Substitutions in a nanobody against ribonuclease VapC

The target was ribonuclease VapC from Promicromonosporaceae: MTTDVASYIDSSIALRMILDDPGSKAVRAWWTAARNAGEEIYASKLLQVEMARVLQREKLSLALSMPVLSALWLIDMDDDVIRAASTISTGKHLRSLDAIHLGTATLLAPDGITVVTHDIRMREVADGLGLTVIDPAE

The starting binder was this nanobody, numbered sequentially along its chain: QVQLVETGGGLVQPGGSLKLSCAASGSISSLWRVGWYRQAPGKQRELVATMFSSGIIISEDSVKGRFTISRDNAKNTVYLQMNSLKPEDTAVYYCNARELTPSYKSYWGQGTQVTVSS

Predicted structure:
């Protein structure tokens, strides 16, 4: 059975699948439930770089990210994504990497994507853009 | 109400090609998300390829470079061109169309069997 729900995650969610940070238990529970329900989980291909840099900083094997990345539908950073990221209008500070995530998510929003993040800044900007956003660790 | 009917499945040898068609009985907007899913015996239905309303295309890694999703809005039809077929591609293939916000209603076809075998 196929679900009508699809999610878009950022690195705050993906990293909690492999690290024991605050909220990791709730994130893993959300992930398991979404996967068991057959929900599609999307992310930017940028996530590969973000996870690799954190694992290197923590002196952990890059192989730890592979099960998470292989379970995701990774969206390329093509010209449309770059344009969407570059034109986000917000009164809040938005880092370039977060803009790529939100730009990608806005291109998927008409199709019913929910932004899933444990990053307060990401959530606030997403709310301001009219995106549906949740934090499974709240 | 929209009904989707898949055609073009069948038995094909490894390395062969098939083109699946999905005809809609009602009008589907050019902006609706369309996709192809497959289900092998004993497995869950999985996404093969989808085209979002924005034109973004996502395909499963195992079919990238071999399968191409397309649509002909004038004919109200969605296609899946399958090349270099392998036995692991054997499954029932389902067409999906999904309305945009706020409805998000999904419509499914009944499926068409693809069997890749000597």
């Amino acid at each position: 059975m196929t679900t009508d729900v699809a999610s878009y995650i950022d690195s705050s969610i993906a990293l909690r699948m492999i690290l024991d940070d605050p909220g990791s238990k709730a994130v893993r529970a959300w992930w398991t439930a979404a996967r068991n329900a057959g929900e599609e989980i999307y992310a930017s291909k940028l996530l590969q770089v973000e996870m690799a840099r954190v694992l290197q900083r923590e002196k952990l094997s890059l192989a730890l990210s592979m099960p998470v990345l292989s379970a995701l539908w990774l969206i390329d950073m093509d010209d449309d994504v770059i344009r969407a990221a570059s034109t986000i209008s917000t009164g809040k500070h938005l880092r370039s990497l977060d803009a790529i995530h939100l730009g990608t998510a806005t291109l998927l929003a008409p199709d019913g994507i929910t932004v899933v993040t444990h990053d307060i800044r990401m959530r606030e900007v997403a709310d301001g853009l009219g995106l549906t956003v949740i934090d499974p660790a709240e | 109400q929209v009904q989707l009917v898949e055609t073009g499945g069948g038995l094909v040898q490894p390395g062969g090609s098939l083109k699946l068609s999905c005809a809609a009985s009602g009008s589907i907007s050019s902006l609706w998300r369309v996709g192809w899913y497959r289900q092998a015996p004993g497995k869950q239905r999985e996404l093969v390829a989808t085209m979002f309303s924005s034109g973004i295309i996502i395909s499963e890694d195992s079919v990238k470079g071999r399968f191409t999703i397309s649509r002909d809005n004038a004919k109200n039809t969605v296609y899946l061109q399958m090349n270099s077929l392998k036995p692991e591609d054997t499954a029932v293939y389902y067409c999906n169309a999904r309305e945009l916000t706020p409805s998000y209603k999904s419509y499914w076809g009944q499926g068409t069997q693809v069997t890749v075998s000597s």

All structures described here, and all gains, losses and ties in binding, were computed rather than measured.

The first variant combined I56L and I58K in the binder's CDR2, and predicted binding improved. L56 kept isoleucine's hydrophobic contacts with target I75 and L107 and also reached L108. K58 gave up target Y42 but still lay against W73 and I75, and its amine added a hydrogen bond to the L74 backbone. The binder shifted, losing some contacts elsewhere, including the hydrogen bond from its Y37 to target E40. Neither substitution could be credited separately, and both entered the baseline.

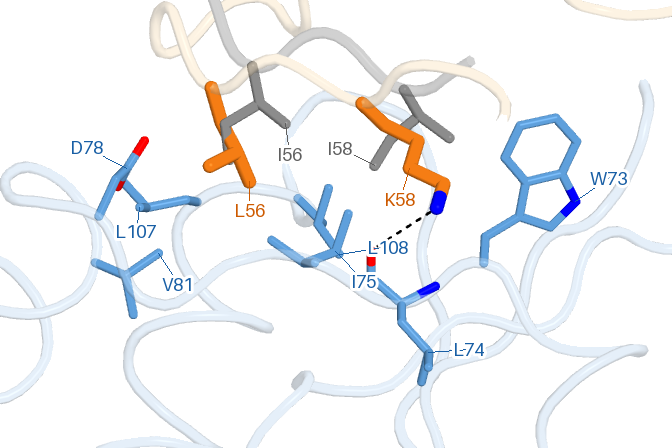
I56L and I58K near target W73, L74, I75, L107 and L108, with old side chains gray, new ones orange and target residues blue. Only one of the repeated predictions is pictured each time, with dashes for its possible hydrogen bonds; only those that persist from model to model count as bonds in the text.

Following F52Y and S53T, also in CDR2, predicted affinity fell far below the baseline. Binder F52 had rested against target Y42, L108 and D111, while S53 hydrogen-bonded to D111. An added hydroxyl or methyl group may have crowded this patch, but the variant could not be placed reliably on the target, so the cause remained open.

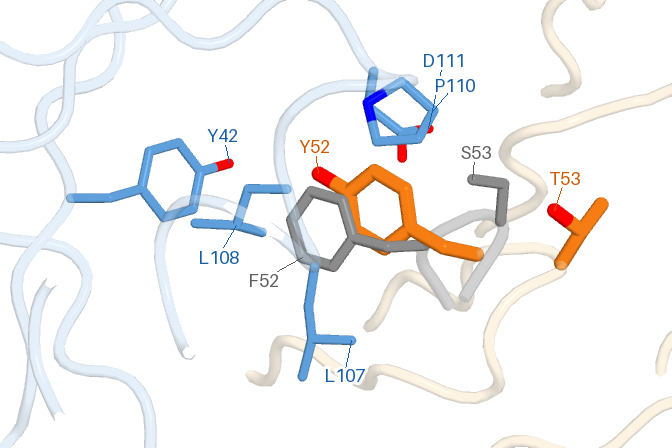
F52Y and S53T, overlaid on the earlier pose, near target Y42, L108 and D111.

S53R alone left predicted affinity about where it was. Serine's hydrogen bonds to target D111 gave way to a salt bridge with target D4, and the binder moved, gaining some contacts and losing others. The exchange seemed roughly even, and the baseline kept S53.

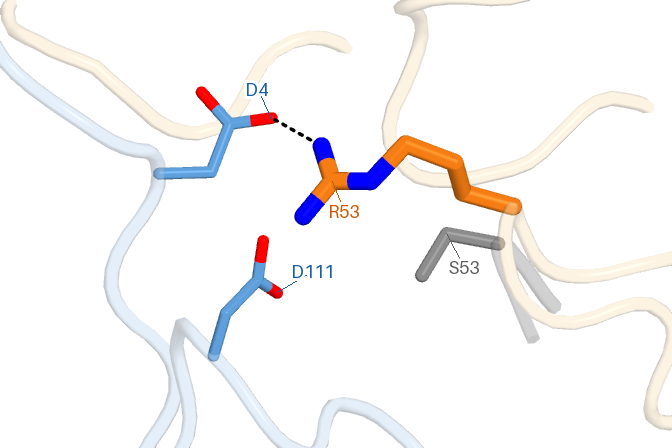
S53R near target D4 and D111, with the old binder overlaid on the new pose.

With L56Y and K58E, the binder was predicted to bind far less tightly. No trustworthy complex emerged. Tyrosine may have been too bulky for leucine's place among target I75, L107 and L108, and glutamate could not donate the hydrogen bond that lysine had made to the target L74 backbone.

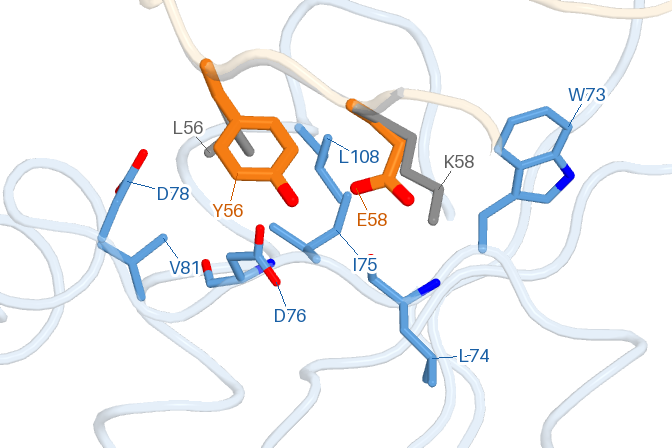
L56Y and K58E, overlaid on the earlier pose, near target W73, L74, I75 and L108.

In the variant carrying R33M in CDR1 and S54I in CDR2, the modelled hold on the target was much weaker. Binder R33 had formed a salt bridge with target E40 and a hydrogen bond to Y42, and binder S54 had bonded to the target L107 backbone. Neither hydrophobic replacement could supply those polar interactions, which may explain why no dependable binding geometry was found.

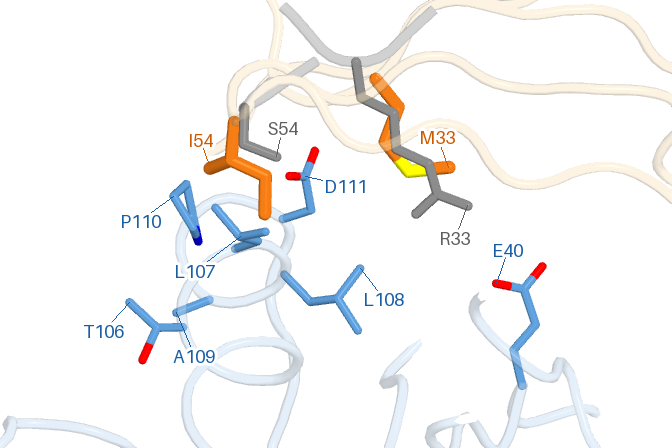
R33M and S54I, overlaid on the earlier pose, near target E40, L107 and D111.

Next came S53Y with the CDR3 substitution Y104W, and predicted binding worsened sharply. Binder S53 had bonded to target D111, and binder Y104 had lain against D111 and G112. Enlarging both residues around the same target loop might have obstructed it, although the complex was too uncertain to show this.

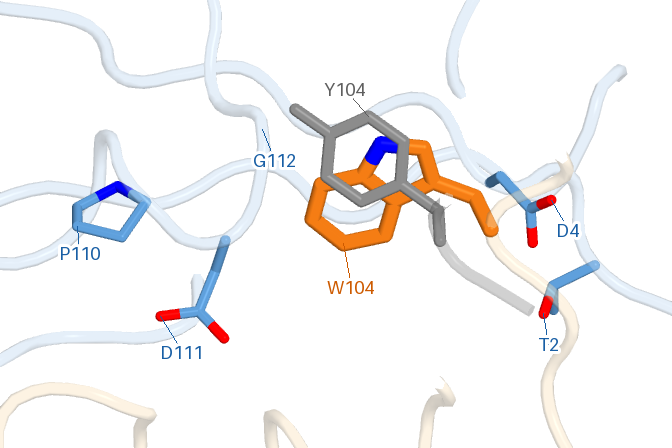
Y104W near target D4, P110, D111 and G112.

After L56M, computed affinity dropped far below the baseline, and the binder had no convincing placement. Methionine is hydrophobic like leucine, but unbranched and more flexible. The result suggested that the patch formed by target I75, L107 and L108 was sensitive to shape as well as hydrophobicity.

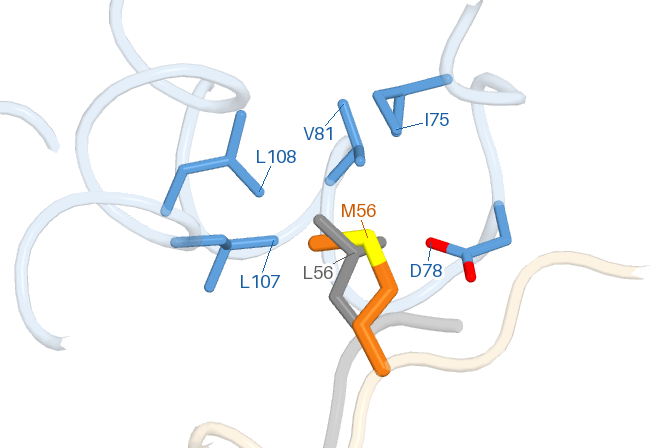
L56M near target I75, L107 and L108.

S53N together with L56V greatly diminished predicted affinity. Valine may have been too short to cover leucine's hydrophobic patch, and asparagine may not have reproduced serine's bonds to target D111. With no reliable structure, the loss could not be assigned to either.

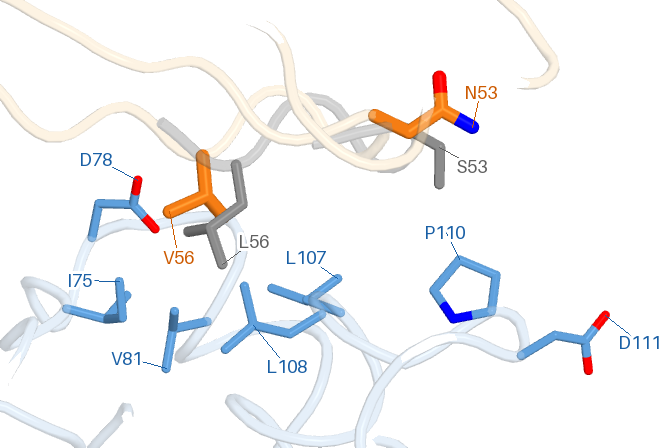
S53N and L56V near target I75, L107, L108 and D111.

With Y104R, the binder was predicted to bind more tightly. Where tyrosine had simply leaned on target D111 and G112, arginine hydrogen-bonded to the backbones of D4 and D111 and lay along D4 and V5. Its long reach and hydrogen-bond donors probably suited these exposed loops, and its positive charge may have suited their acidity. R104 joined the baseline.

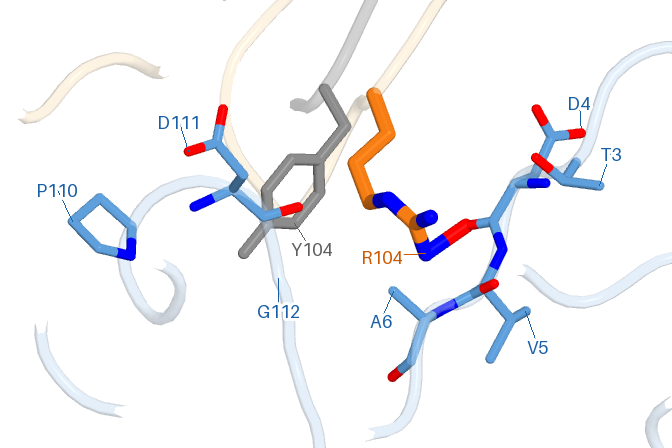
Y104R near target D4, V5, D111 and G112.

In the variant with S53Y alone, the predicted hold on the target was weaker. The ring settled against target P110, but serine's hydrogen bonds to D111 disappeared, as did binder F52's contact with D111. The new packing apparently did not make up for the lost polar interactions.

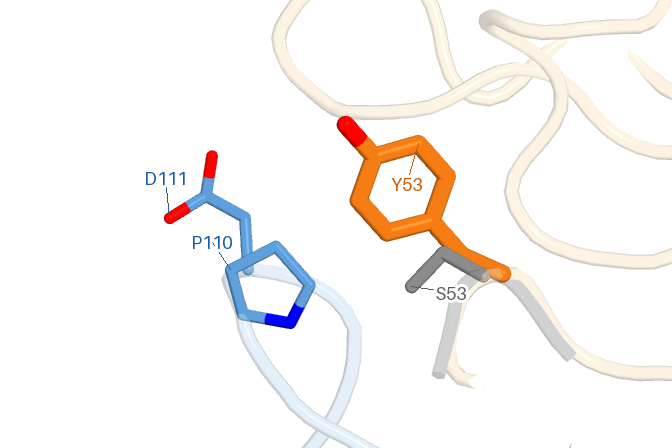
S53Y near target P110 and D111.

G55V, in CDR2, made predicted binding much worse and left the binder's position unresolved. G55 had only grazed target D80, so lost contacts explained little. Glycine permits backbone angles that valine resists, and the loop may have needed that freedom, or lacked room for a side chain.

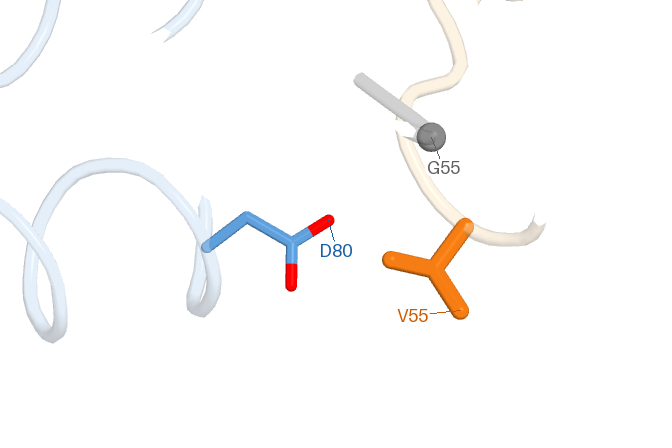
G55V, overlaid on the earlier pose, near target D80.

Following S54D and R104Q, predicted affinity decreased steeply, and no credible complex was obtained. Aspartate could not donate serine's hydrogen bond to the target L107 backbone, and glutamine lacked arginine's reach and charge near target D4 and D111. Both made the binder more negative against an acidic surface, a plausible shared cause.

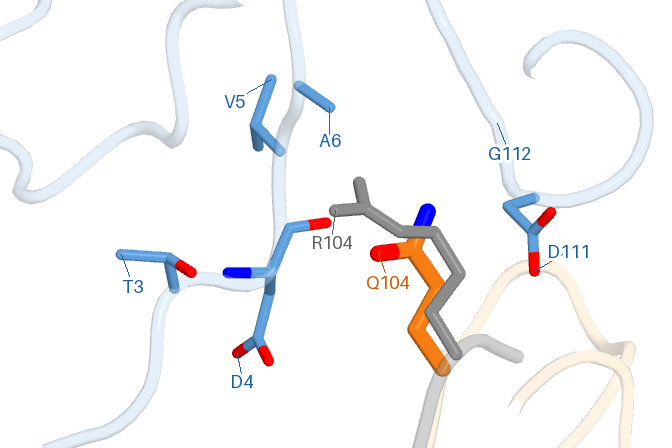
R104Q, overlaid on the earlier pose, near target D4, V5 and D111.

Pairing K58E with T101R in CDR3 left predicted affinity far below the baseline. Binder K58 had bonded to the target L74 backbone, while T101 had made a backbone-to-backbone hydrogen bond with target P110 and touched G112. The new arrangement was uncertain. Both variants containing K58E fared badly, which cast suspicion on glutamate without isolating its effect.

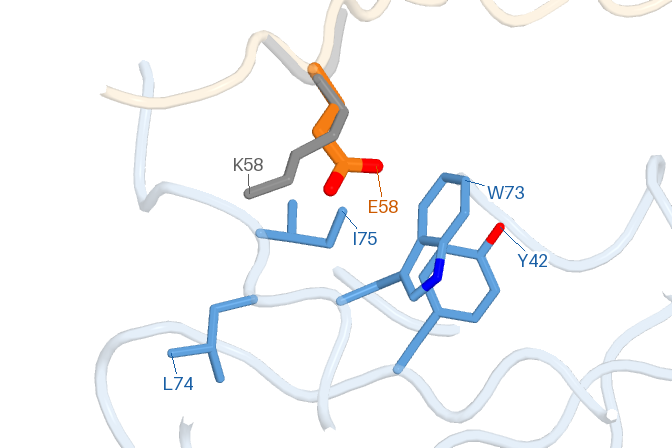
K58E, overlaid on the earlier pose, near target W73, L74 and I75.

With S53R and the CDR3 substitution L100R, the binder was expected to bind more tightly. L100 had scarcely reached target P110 and D111, whereas R100 lay against T2 and formed salt bridges with D4 and D111. R53 replaced serine's hydrogen bonds with salt bridges to the same aspartates. The binder shifted, bringing its W32 against target Y42 and L108, while its R33 lost the hydrogen bond to Y42.

Charge complementarity probably helped. S53R had been neutral earlier, but that baseline lacked R104, and L100R was never tried alone, so the credit belonged to the pair. Both were carried forward.

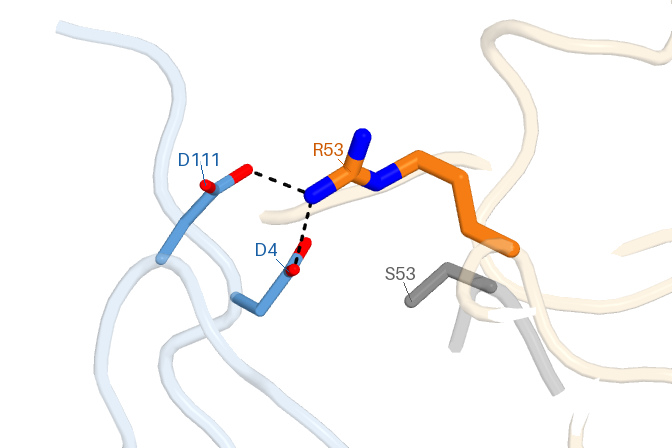
S53R near target D4 and D111, with the old binder overlaid on the new pose.

In the variant with R98L, in CDR3, the modelled hold was weaker. Leucine still touched target E40 but lost arginine's salt bridge to it and the hydrogen bond to the G38 backbone. Those polar interactions apparently mattered more than the contacts gained elsewhere.

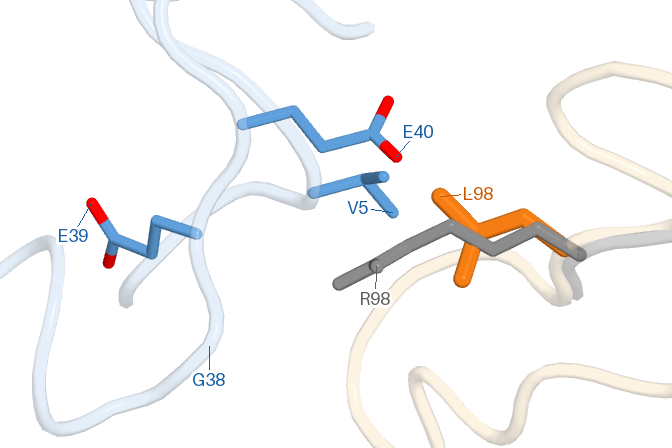
R98L near target G38, E39 and E40.

For W32F, in CDR1, predicted binding worsened. Tryptophan had spanned target D4, Y42, L108 and A109 and hydrogen-bonded to Y42. Phenylalanine touched A6, Y42 and D111 but could not make that bond, and binder S54 also lost its bond to the target L108 backbone. The site seemed to favor the larger ring with its hydrogen-bond donor.

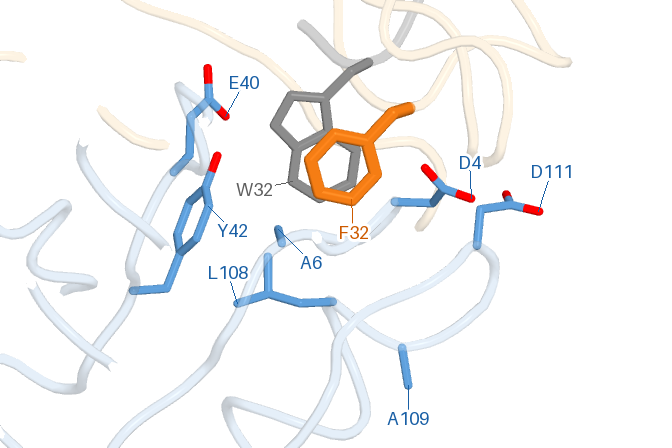
W32F near target D4, A6, Y42, L108, A109 and D111.

When W32F and R98L were combined, predicted affinity again decreased relative to the baseline. F32 lay against target V5, A6 and Y42 without a hydrogen bond, and L98 only brushed V5 and E40. As the single substitutions had suggested, nonpolar contact seemed a poor replacement for the lost bonds.

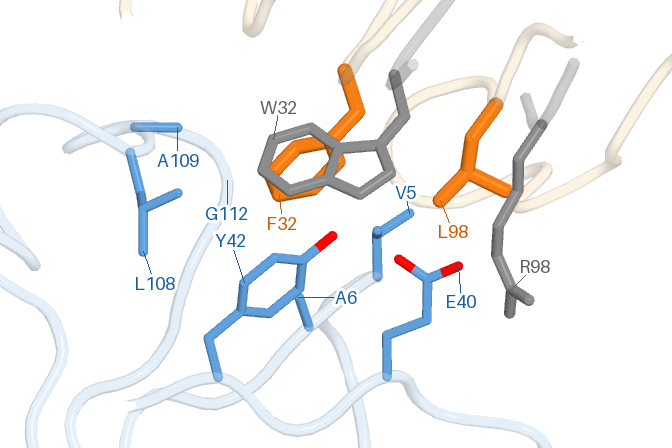
W32F and R98L near target V5, A6, E40 and Y42.

I28L with S29E, both in CDR1, left predicted affinity essentially unchanged. Neither position contacted the target consistently before or after, which probably explained why even an added negative charge was tolerated. The baseline stayed as it was.

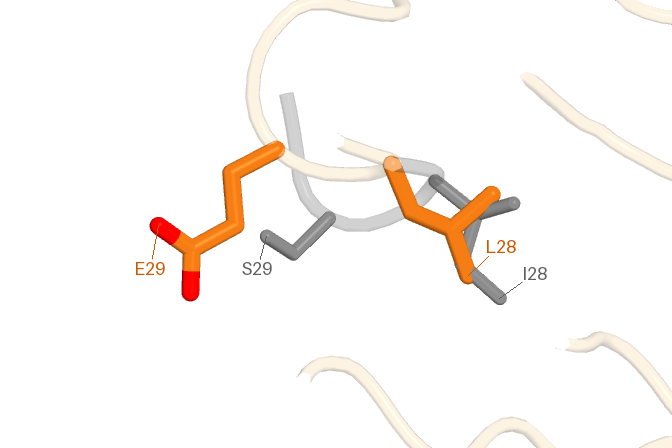
I28L and S29E, with no target residue close enough to be drawn.

The best design overall carried S53R, I56L, I58K, L100R and Y104R. It had a confidently modelled interface and was predicted to bind far better than the starting nanobody.

Its sequence was: QVQLVETGGGLVQPGGSLKLSCAASGSISSLWRVGWYRQAPGKQRELVATMFRSGLIKSEDSVKGRFTISRDNAKNTVYLQMNSLKPEDTAVYYCNARERTPSRKSYWGQGTQVTVSS

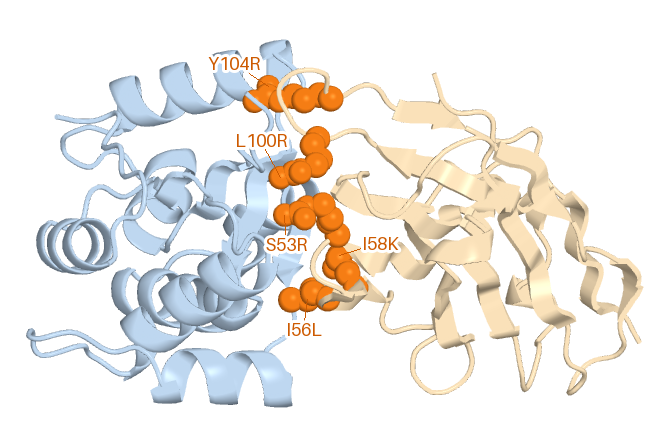
The final complex, with the target pale blue, the binder pale orange and side chains that differ from the start as orange spheres.

The predictions favored a closely fitted hydrophobic center surrounded by positive charges and hydrogen-bond donors. In the center, binder W32 covered target Y42, L108 and A109 while hydrogen-bonding to Y42, F52 met Y42, W73, I75 and L108, and L56 fitted against I75, L107 and L108. Beside them, binder S54 bonded to the target backbone at L107 and L108, and K58 to that at L74. Binder T101 bonded to the backbone at target T3 and V5.

Around this center, the target's acidic residues were best matched by arginine: binder R53 and R100 with target D4 and D111, and binder R33 and R98 with target E40. Arginine was also favored at binder position 104, although in the final pose it lay against target E39, away from its earlier partners. In the binder's framework, D61 paired with target K45 and K64 with target D76, though each also sat near a like charge.

The predictions argued most directly against phenylalanine at binder position 32, tyrosine at 53, valine at 55, methionine at 56 and leucine at 98, each of which lost ground on its own. They also discouraged acidic residues at 54 and 58 and removal of the charge at 33, though only on the evidence of paired substitutions.